User: The target is a DUF4303 domain-containing protein from Streptomycetaceae: MTTRTLPHDPYFTAVCDALTAAGQELTAHCWTDDGETRGTYCYLTAVITLDPSGTAGEWREDIPAGTPWPCGLLLLWEWHTGIEADQGEPDRGPVWLFAELKADGSNEYPTWLPVEGYASPAAIVEAARKVIAREIGAGHFHNGGQPQWDGGIIGDTWDRHAELDAACEAWGTEEAEEAAS

The starting design is a 93-residue minibinder: QGLDGTEEEFLFKNVPPVDRFSLLLELRDLDGVVKVRLTITVDPGSPKQFVTFVVQPGDVRVLVDIYTNKEDGTIRVRVKANVDVDPKARLIL

Predicted starting complex, target first:
């Protein structure tokens, strides 16, 4: 991170550290960002790209047929202010999503990860393991992109969730006030 | 980190309430070289829908946000990238 700090950076770091400690191969495409606030599209995002088979950087023809997750797995965290939900912005709060990556660098349609919005890093580790193992299947479509999974919510909420929620809310309030000026 | 290179927003109005649409996205750098060209297909299943696509060819990182609101007939598309590009977006119904 250069000079900009975002409210969810400690959470992103905690999740990435837990995934690494659990033996997951993270790619260079792990980053956080915020949406520009003009009162319409205000949100925070975290992108975590996993390479379960170690093949994401290889040429397509060099990857054996049947290699699982040949281009990698995307985990995506979003936090929306919800201030303009009537104008098309999503409802307030966090959501976790996953998607298989494609050879052109893009992702398949994202599916809701069955975890709490402020899921603990351990919950993300376990959910990611289940996705990689195909125990949680991709949904058809993002907004109704419910996973093929009947086991309910995986894991618990991060013990620092209240601090995180307050920091995200403070960020969102400041951005909304700046946009109104 | 962060996508500090480019941010553009496209607003499509008077969109009929379709079950599926495609977004044709092309990002060219300042020299005119295509960095990203792809078609994103979206199946909006509810009156309001937000979906994000991440496109990461090589060292390029692109976030594409798609907000569909069937109630007011709009589709909003925001493109952020870590490089200086000129995004072009076209809606195909």
């Amino acid at each position: 991170m250069t000079t900009r700090t975002l409210p969810h950076d400690p959470y992103f770091t905690a999740v990435c550290d837990a995934l690494t400690a659990a033996g997951q191969e993270l790619t260079a495409h792990c980053w956080t960002d915020d949406g520009e606030t003009r009162g319409t599209y205000c949100y925070l995002t975290a992108v975590i790209t996993l390479d379960p088979s170690g093949t994401a950087g290889e040429w397509r023809e060099d990857i054996p047929a049947g290699t699982p997750w040949p281009c990698g797995l995307l985990l995506l965290w979003e936090w929306h202010t919800g201030i303009e939900a009537d104008q098309g912005e999503p409802d307030r709060g966090p959501v976790w999503l996953f998607a298989e990556l494609k050879a052109d660098g893009s992702n398949e349609y994202p599916t809701w990860l069955p975890v709490e919005g402020y899921a603990s890093p351990a919950a993300i580790v376990e959910a990611a393991r289940k996705v990689i193992a195909r125990e949680i299947g991709a949904g058809h479509f993002h907004n109704g992109g419910q996973p093929q999974w009947d086991g309910g919510i995986i894991g618990d909420t991060w013990d620092r969730h209240a601090e995180l929620d307050a920091a995200c809310e403070a960020w969102g309030t400041e951005e909304a006030e700046e946009a109104a000026s | 980190q962060g996508l500090d290179g480019t941010e553009e927003e496209f607003l499509f109005k008077n969109v009929p309430p379709v079950d599926r649409f495609s977004l044709l996205l092309e990002l060219r750098d300042l020299d005119g070289v295509v960095k990203v060209r792809l078609t994103i297909t979206v199946d909006p299943g509810s009156p309001k829908q937000f979906v994000t696509f991440v496109v990461q060819p090589g060292d390029v990182r692109v976030l594409v946000d798609i907000y569909t609101n069937k109630e007011d007939g709009t589709i909003r598309v925001r493109v952020k990238a870590n490089v200086d590009v000129d995004p072009k977006a076209r809606l195909i119904l």

How does it sit on the target?

Model: Binder strand 4 runs across the site: F50 rests on target H80 and P90, T52 hydrogen-bonds to target E78, and V54 meets target V47 and L74. Strand 5 covers target W31 and Y43, while strand 6 and the N-terminal loop reach the acidic stretch around target D33. Every structure and binding outcome here comes from computation, with no experimental measurement behind it.

User: Binder Y67, in strand 5, lies against target Y41 and E89. What does Y67P do?

Model: It is predicted to diminish binding. Proline only grazes target G88. Losing the aromatic ring probably matters, and proline also lacks the backbone NH used in strand pairing.

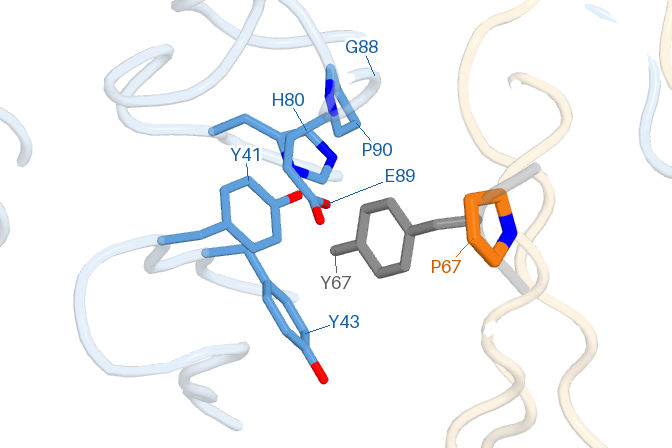
Y67P near target Y41, G88 and E89, with the old side chain gray, the new one orange and target residues blue. Dashes in these pictures mark polar contacts in a single prediction; the discussion ignores those that don't recur across predictions.

User: What about E7R? Binder E7, in strand 1, just brushes target E36.

Model: The prediction is essentially unchanged, so the starting design remains the baseline. R7 forms a salt bridge with target E36, perhaps too exposed to water to add much.

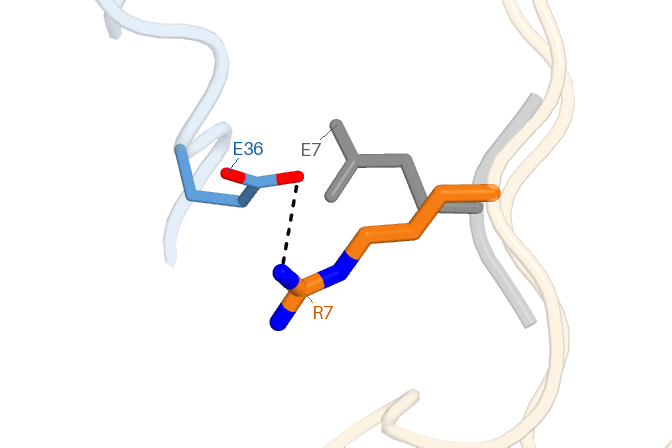
E7R beside target E36.

User: In strands 4, 5 and 6 respectively, binder V55 touches target S106, D65 hydrogen-bonds to target Y43, and K80 bonds with target D33 and the D34 backbone. How does V55A+D65L+K80L fare?

Model: This variant comes out far behind in the prediction, and the binder shifts position. A55 still meets target S106, but both leucines make only glancing contact. Losing the K80 salt bridge and nearby hydrogen bonds is a plausible cause, though no replacement is isolated.

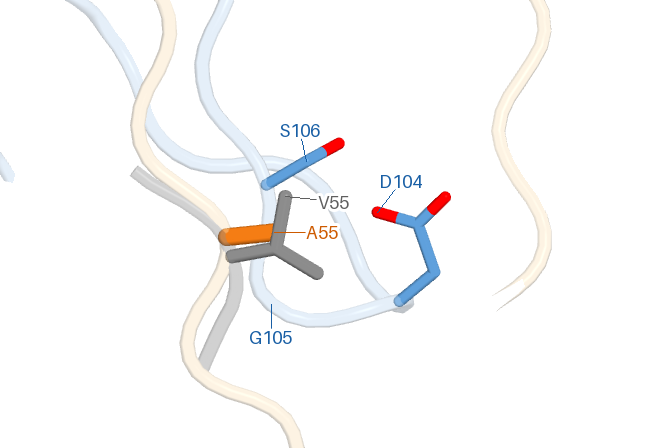
V55A with target D104, G105 and S106.

User: And L3E+F53S+R61H? Binder loop residue L3 rests on target W31 and D33, F53 in strand 4 on target Y109, and R61 in strand 5 contacts target W31 and the A28 backbone.

Model: Together they are predicted to diminish binding. H61 hydrogen-bonds to target H29 and W31, but E3 has no lasting contact and S53 gives up target Y109. Less cover on the target's aromatic rings may outweigh the new bonds.

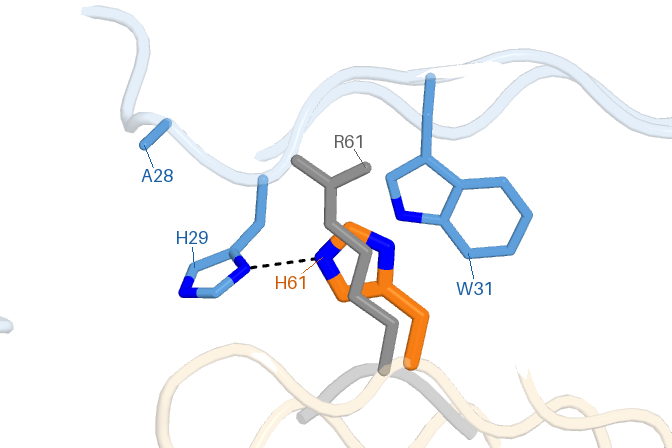
R61H with target A28, H29 and W31.

User: Binder F50 sits on target H80 and P90, and R76, in strand 6, skims target T40. What happens with F50T+R76L?

Model: It falls far behind in the prediction, with no reliable placement of the binder. Threonine may be too small to replace the phenyl ring, although R76L could also contribute.

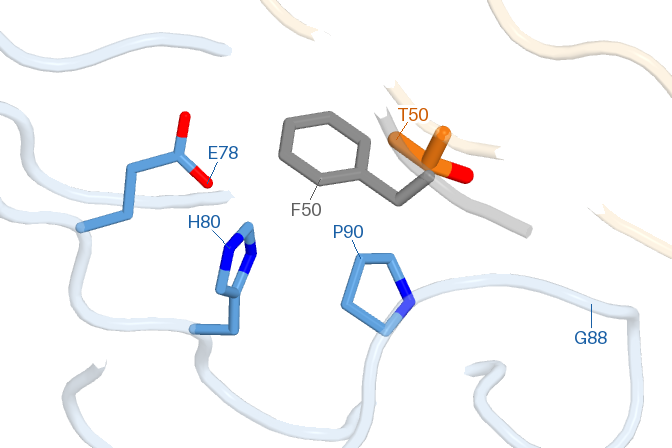
F50T near target E78, H80 and P90.

User: G2R+S46G+G58D changes binder loops. G2 brushes target T32 and D33, S46 has no regular partner, and the G58 backbone bonds to target H29. What follows?

Model: Predicted binding stays about level, and the baseline stands. R2 lies against target L6 and D33 and pairs with D34, while binder D58 keeps the backbone bond. The contacts don't explain why these additions bring no gain.

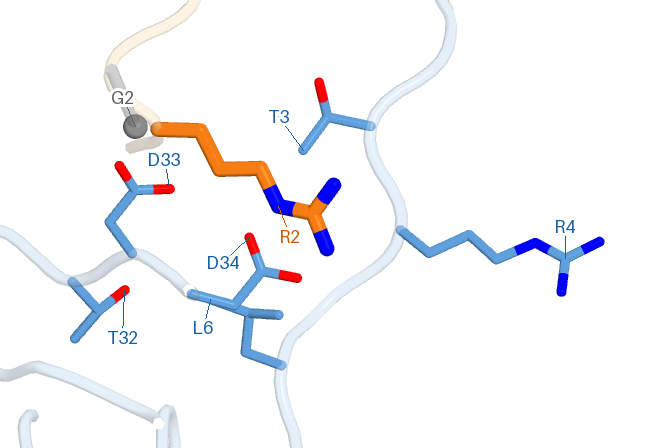
G2R among target L6, D33 and D34.

User: What does D65H do, given that binder D65 touches and hydrogen-bonds to target Y43?

Model: This replacement is predicted to boost binding and enters the baseline. H65 rests against target Y43 without the hydrogen bond. A largely neutral ring probably suits this spot better than a carboxylate, since target E78 is nearby.

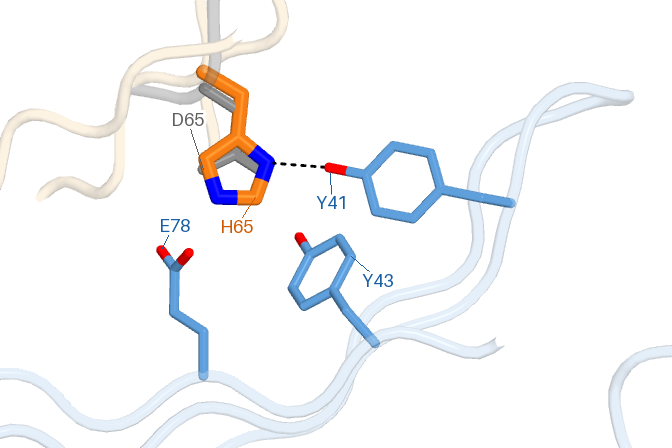
D65H with target Y41, Y43 and E78.

User: How about E7W+F53Q, where binder E7 grazes target E36 and binder F53 leans on target Y109?

Model: The pair is predicted to diminish binding sharply, and no dependable bound arrangement emerges. As with the variant containing F53S, removing the aromatic ring may hurt, but neither variant changes that position alone.

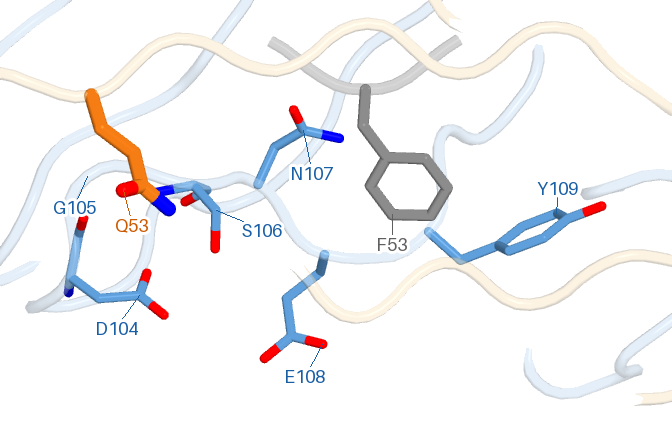
F53Q laid onto the earlier design's pose, near target S106, N107 and Y109.

User: In the baseline's strand 6, R78 touches target T37 and pairs with target E89, while K80 holds target D33 and D34. What about R78P+K80R?

Model: It comes out far behind in the prediction, leaving the binder's position uncertain. Proline could disrupt the strand while removing a salt bridge, and arginine may fit differently from lysine despite sharing its charge.

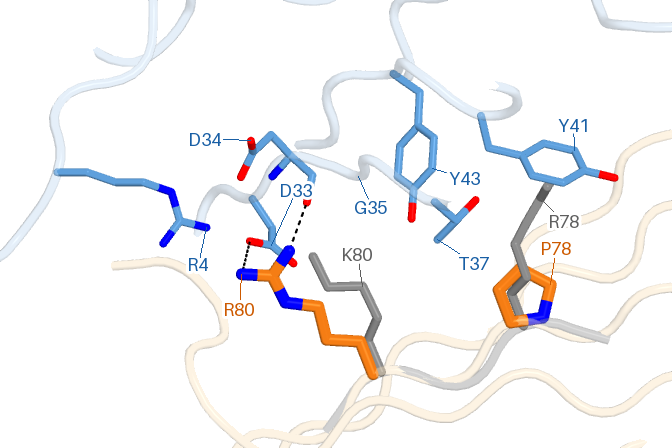
R78P+K80R near target D33, D34 and T37.

User: Binder T52 contacts target L76 and hydrogen-bonds to target E78, and binder H65 meets target Y43. How does T52H+H65Y compare?

Model: It is predicted to diminish binding greatly. Both new residues keep the same partners, so the contacts offer no explanation. The larger side chains might simply fit less comfortably.

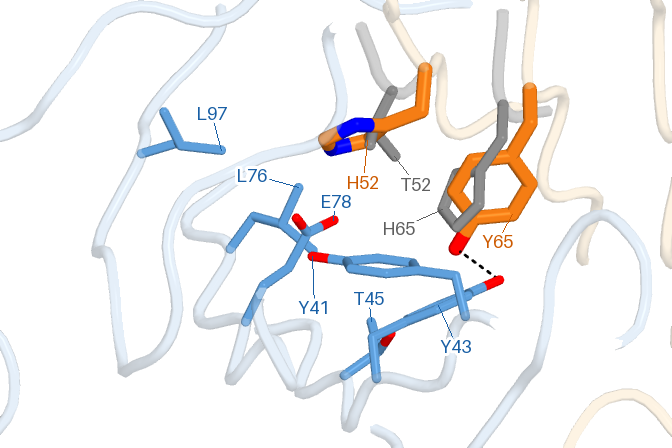
T52H+H65Y with target Y43, L76 and E78.

User: Binder V54 nestles against target V47 and L74, with a backbone bond to target N107. What does V54Y give?

Model: The variant comes out behind in the prediction. Y54 keeps those contacts, reaches target W31 and L76, and hydrogen-bonds to target T45 and E78. However, binder T52 loses its contact with target L76, suggesting that the big ring crowds its neighbor.

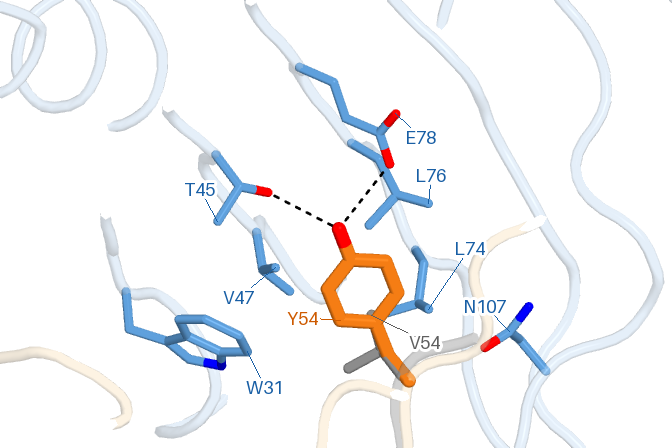
V54Y among target W31, T45, V47, L74, L76 and E78.

User: What of Q49V+F50V+H65D? Binder Q49, in strand 4, hydrogen-bonds to target Y109, F50 covers target H80 and P90, and H65 touches target Y43.

Model: The prediction puts it far behind. V49 loses steady contact, V50 retains only target P90, and D65 regains its bond to target Y43 but sits near negatively charged target E78. Lost contacts and charge repulsion probably combine.

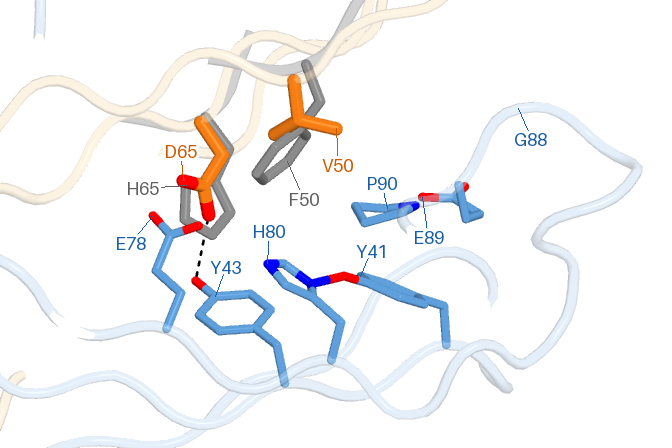
F50V+H65D near target Y43, E78, H80 and P90.

User: Binder loop residue G45 has no stable contact, T52 meets target L76 and E78, and V54 meets target V47 and L74. And G45S+T52R+V54F?

Model: These replacements are predicted to diminish binding substantially. S45 brushes target F141, R52 forms a salt bridge with target E78, and F54 spreads onto target W31, T45 and L76. Yet binder F53 loses target Y109, so added bulk may disturb how strand 4 sits.

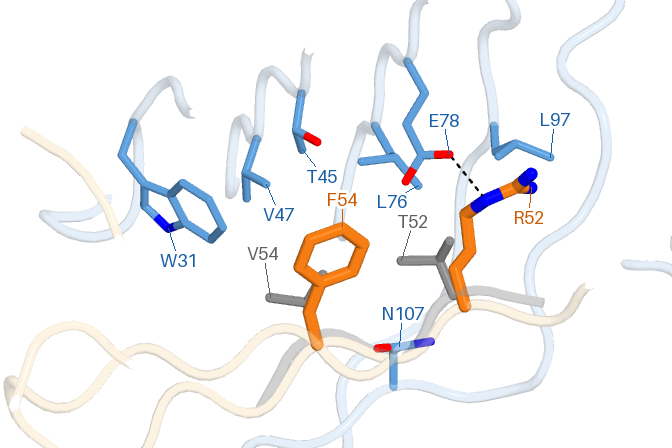
T52R+V54F with target W31, V47, L76 and E78.

User: Binder G2 lightly touches target T32 and D33, as L38, in strand 3, does target D104 and S106. What does G2Q+L38V do?

Model: It comes out ahead in the prediction and becomes the baseline. Q2 makes only light contacts, now including target R4 and D34, while V38 settles against target D104. Valine's preference for strands may help, but either replacement could be responsible.

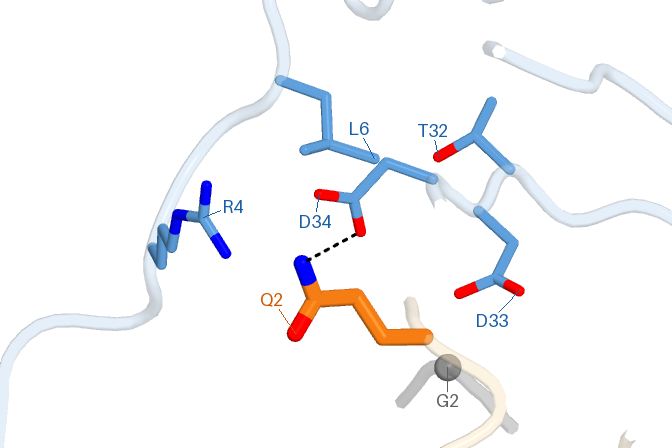
G2Q near target R4, T32, D33 and D34.

User: In binder strand 4, Q56 hydrogen-bonds to target H29, W31 and the G105 backbone, and P57 skims target D104 and G105. Binder T68, in strand 5, has no consistent partner. How does Q56I+P57K+T68R fare?

Model: It is predicted to boost binding, and all three replacements join the baseline. I56 lies against target H29 and W31 and keeps the backbone bond to target G105. K57 bonds to the target A103 backbone, while R68 remains unengaged. Binder V54 also gains target W31. Nonpolar packing and removing a strand proline may both help, though their effects cannot be separated.

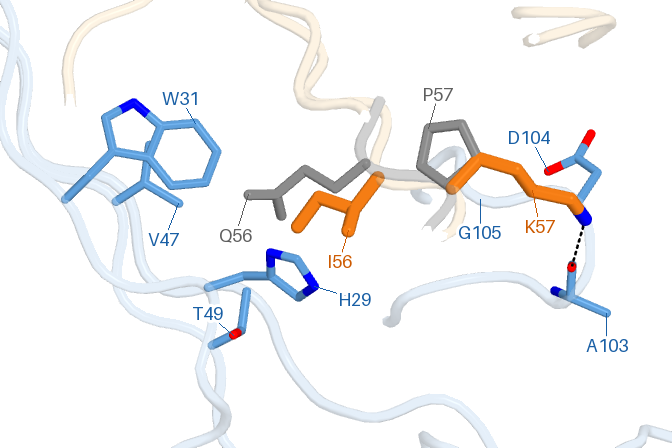
Q56I+P57K with target H29, W31, A103 and G105.

User: Binder L3 now contacts target W31 and D33, the G58 backbone bonds to target H29, and R78 touches target T37 near positively charged target R38. What about L3K+G58Y+R78K?

Model: This variant lands behind in the prediction. K78 pairs with target E36 and Y58 keeps the backbone bond, but K3 disengages, and binder V54 loses target W31. As in the variant containing L3E, uncovering that tryptophan may be costly.

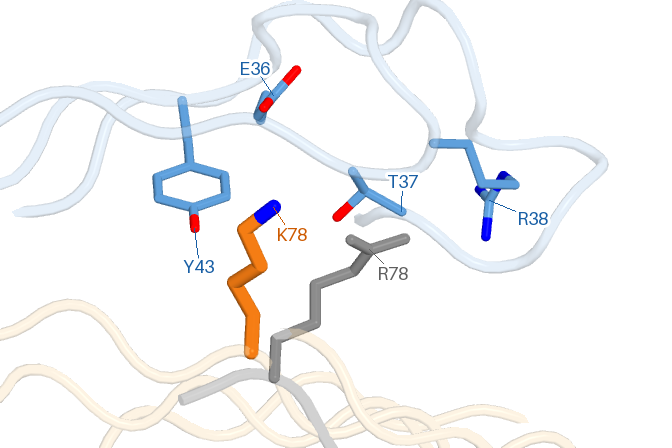
R78K near target E36, T37 and R38.

User: Which design is best overall?

Model: The one carrying G2Q+L38V+Q56I+P57K+D65H+T68R comes out far ahead of the start in the prediction, with a confidently modelled interface. Its sequence is: QQLDGTEEEFLFKNVPPVDRFSLLLELRDLDGVVKVRVTITVDPGSPKQFVTFVVIKGDVRVLVHIYRNKEDGTIRVRVKANVDVDPKARLIL

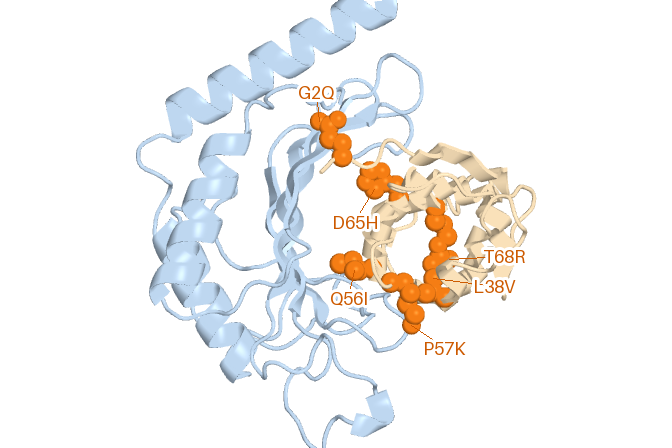
The whole final complex, with the target pale blue, the binder pale orange and side chains that differ from the start as orange spheres.

User: What does this target want from a binder?

Model: The predictions favor an interface built on binder strand 4, with backbone bonds to target G105 and N107. They favor aromatic rings at binder 50, against target H80 and P90, and at binder 53, against target Y109. Compact residues suit binder 52 and 54, with threonine bonding to target E78 and valine covering target V47 and L74. Nonpolar binder L3 and I56 suit target W31, while binder V38 and K57 engage the target loop around D104.

Elsewhere, the predictions prefer histidine to aspartate at binder 65, beside target Y43, and favor keeping binder K80 opposite target D33 and binder Y67 against target E89. Among these preferences, only those at binder 54, 65 and 67 rest on single replacements; the others are inferred from combined changes.

They argue against proline at binder 67 or 78, extra bulk at 52 or 54, charge at 3, and smaller or polar substitutes for the phenylalanines at 50 and 53. An added salt bridge or a wider spread of contacts does not by itself promise stronger predicted binding.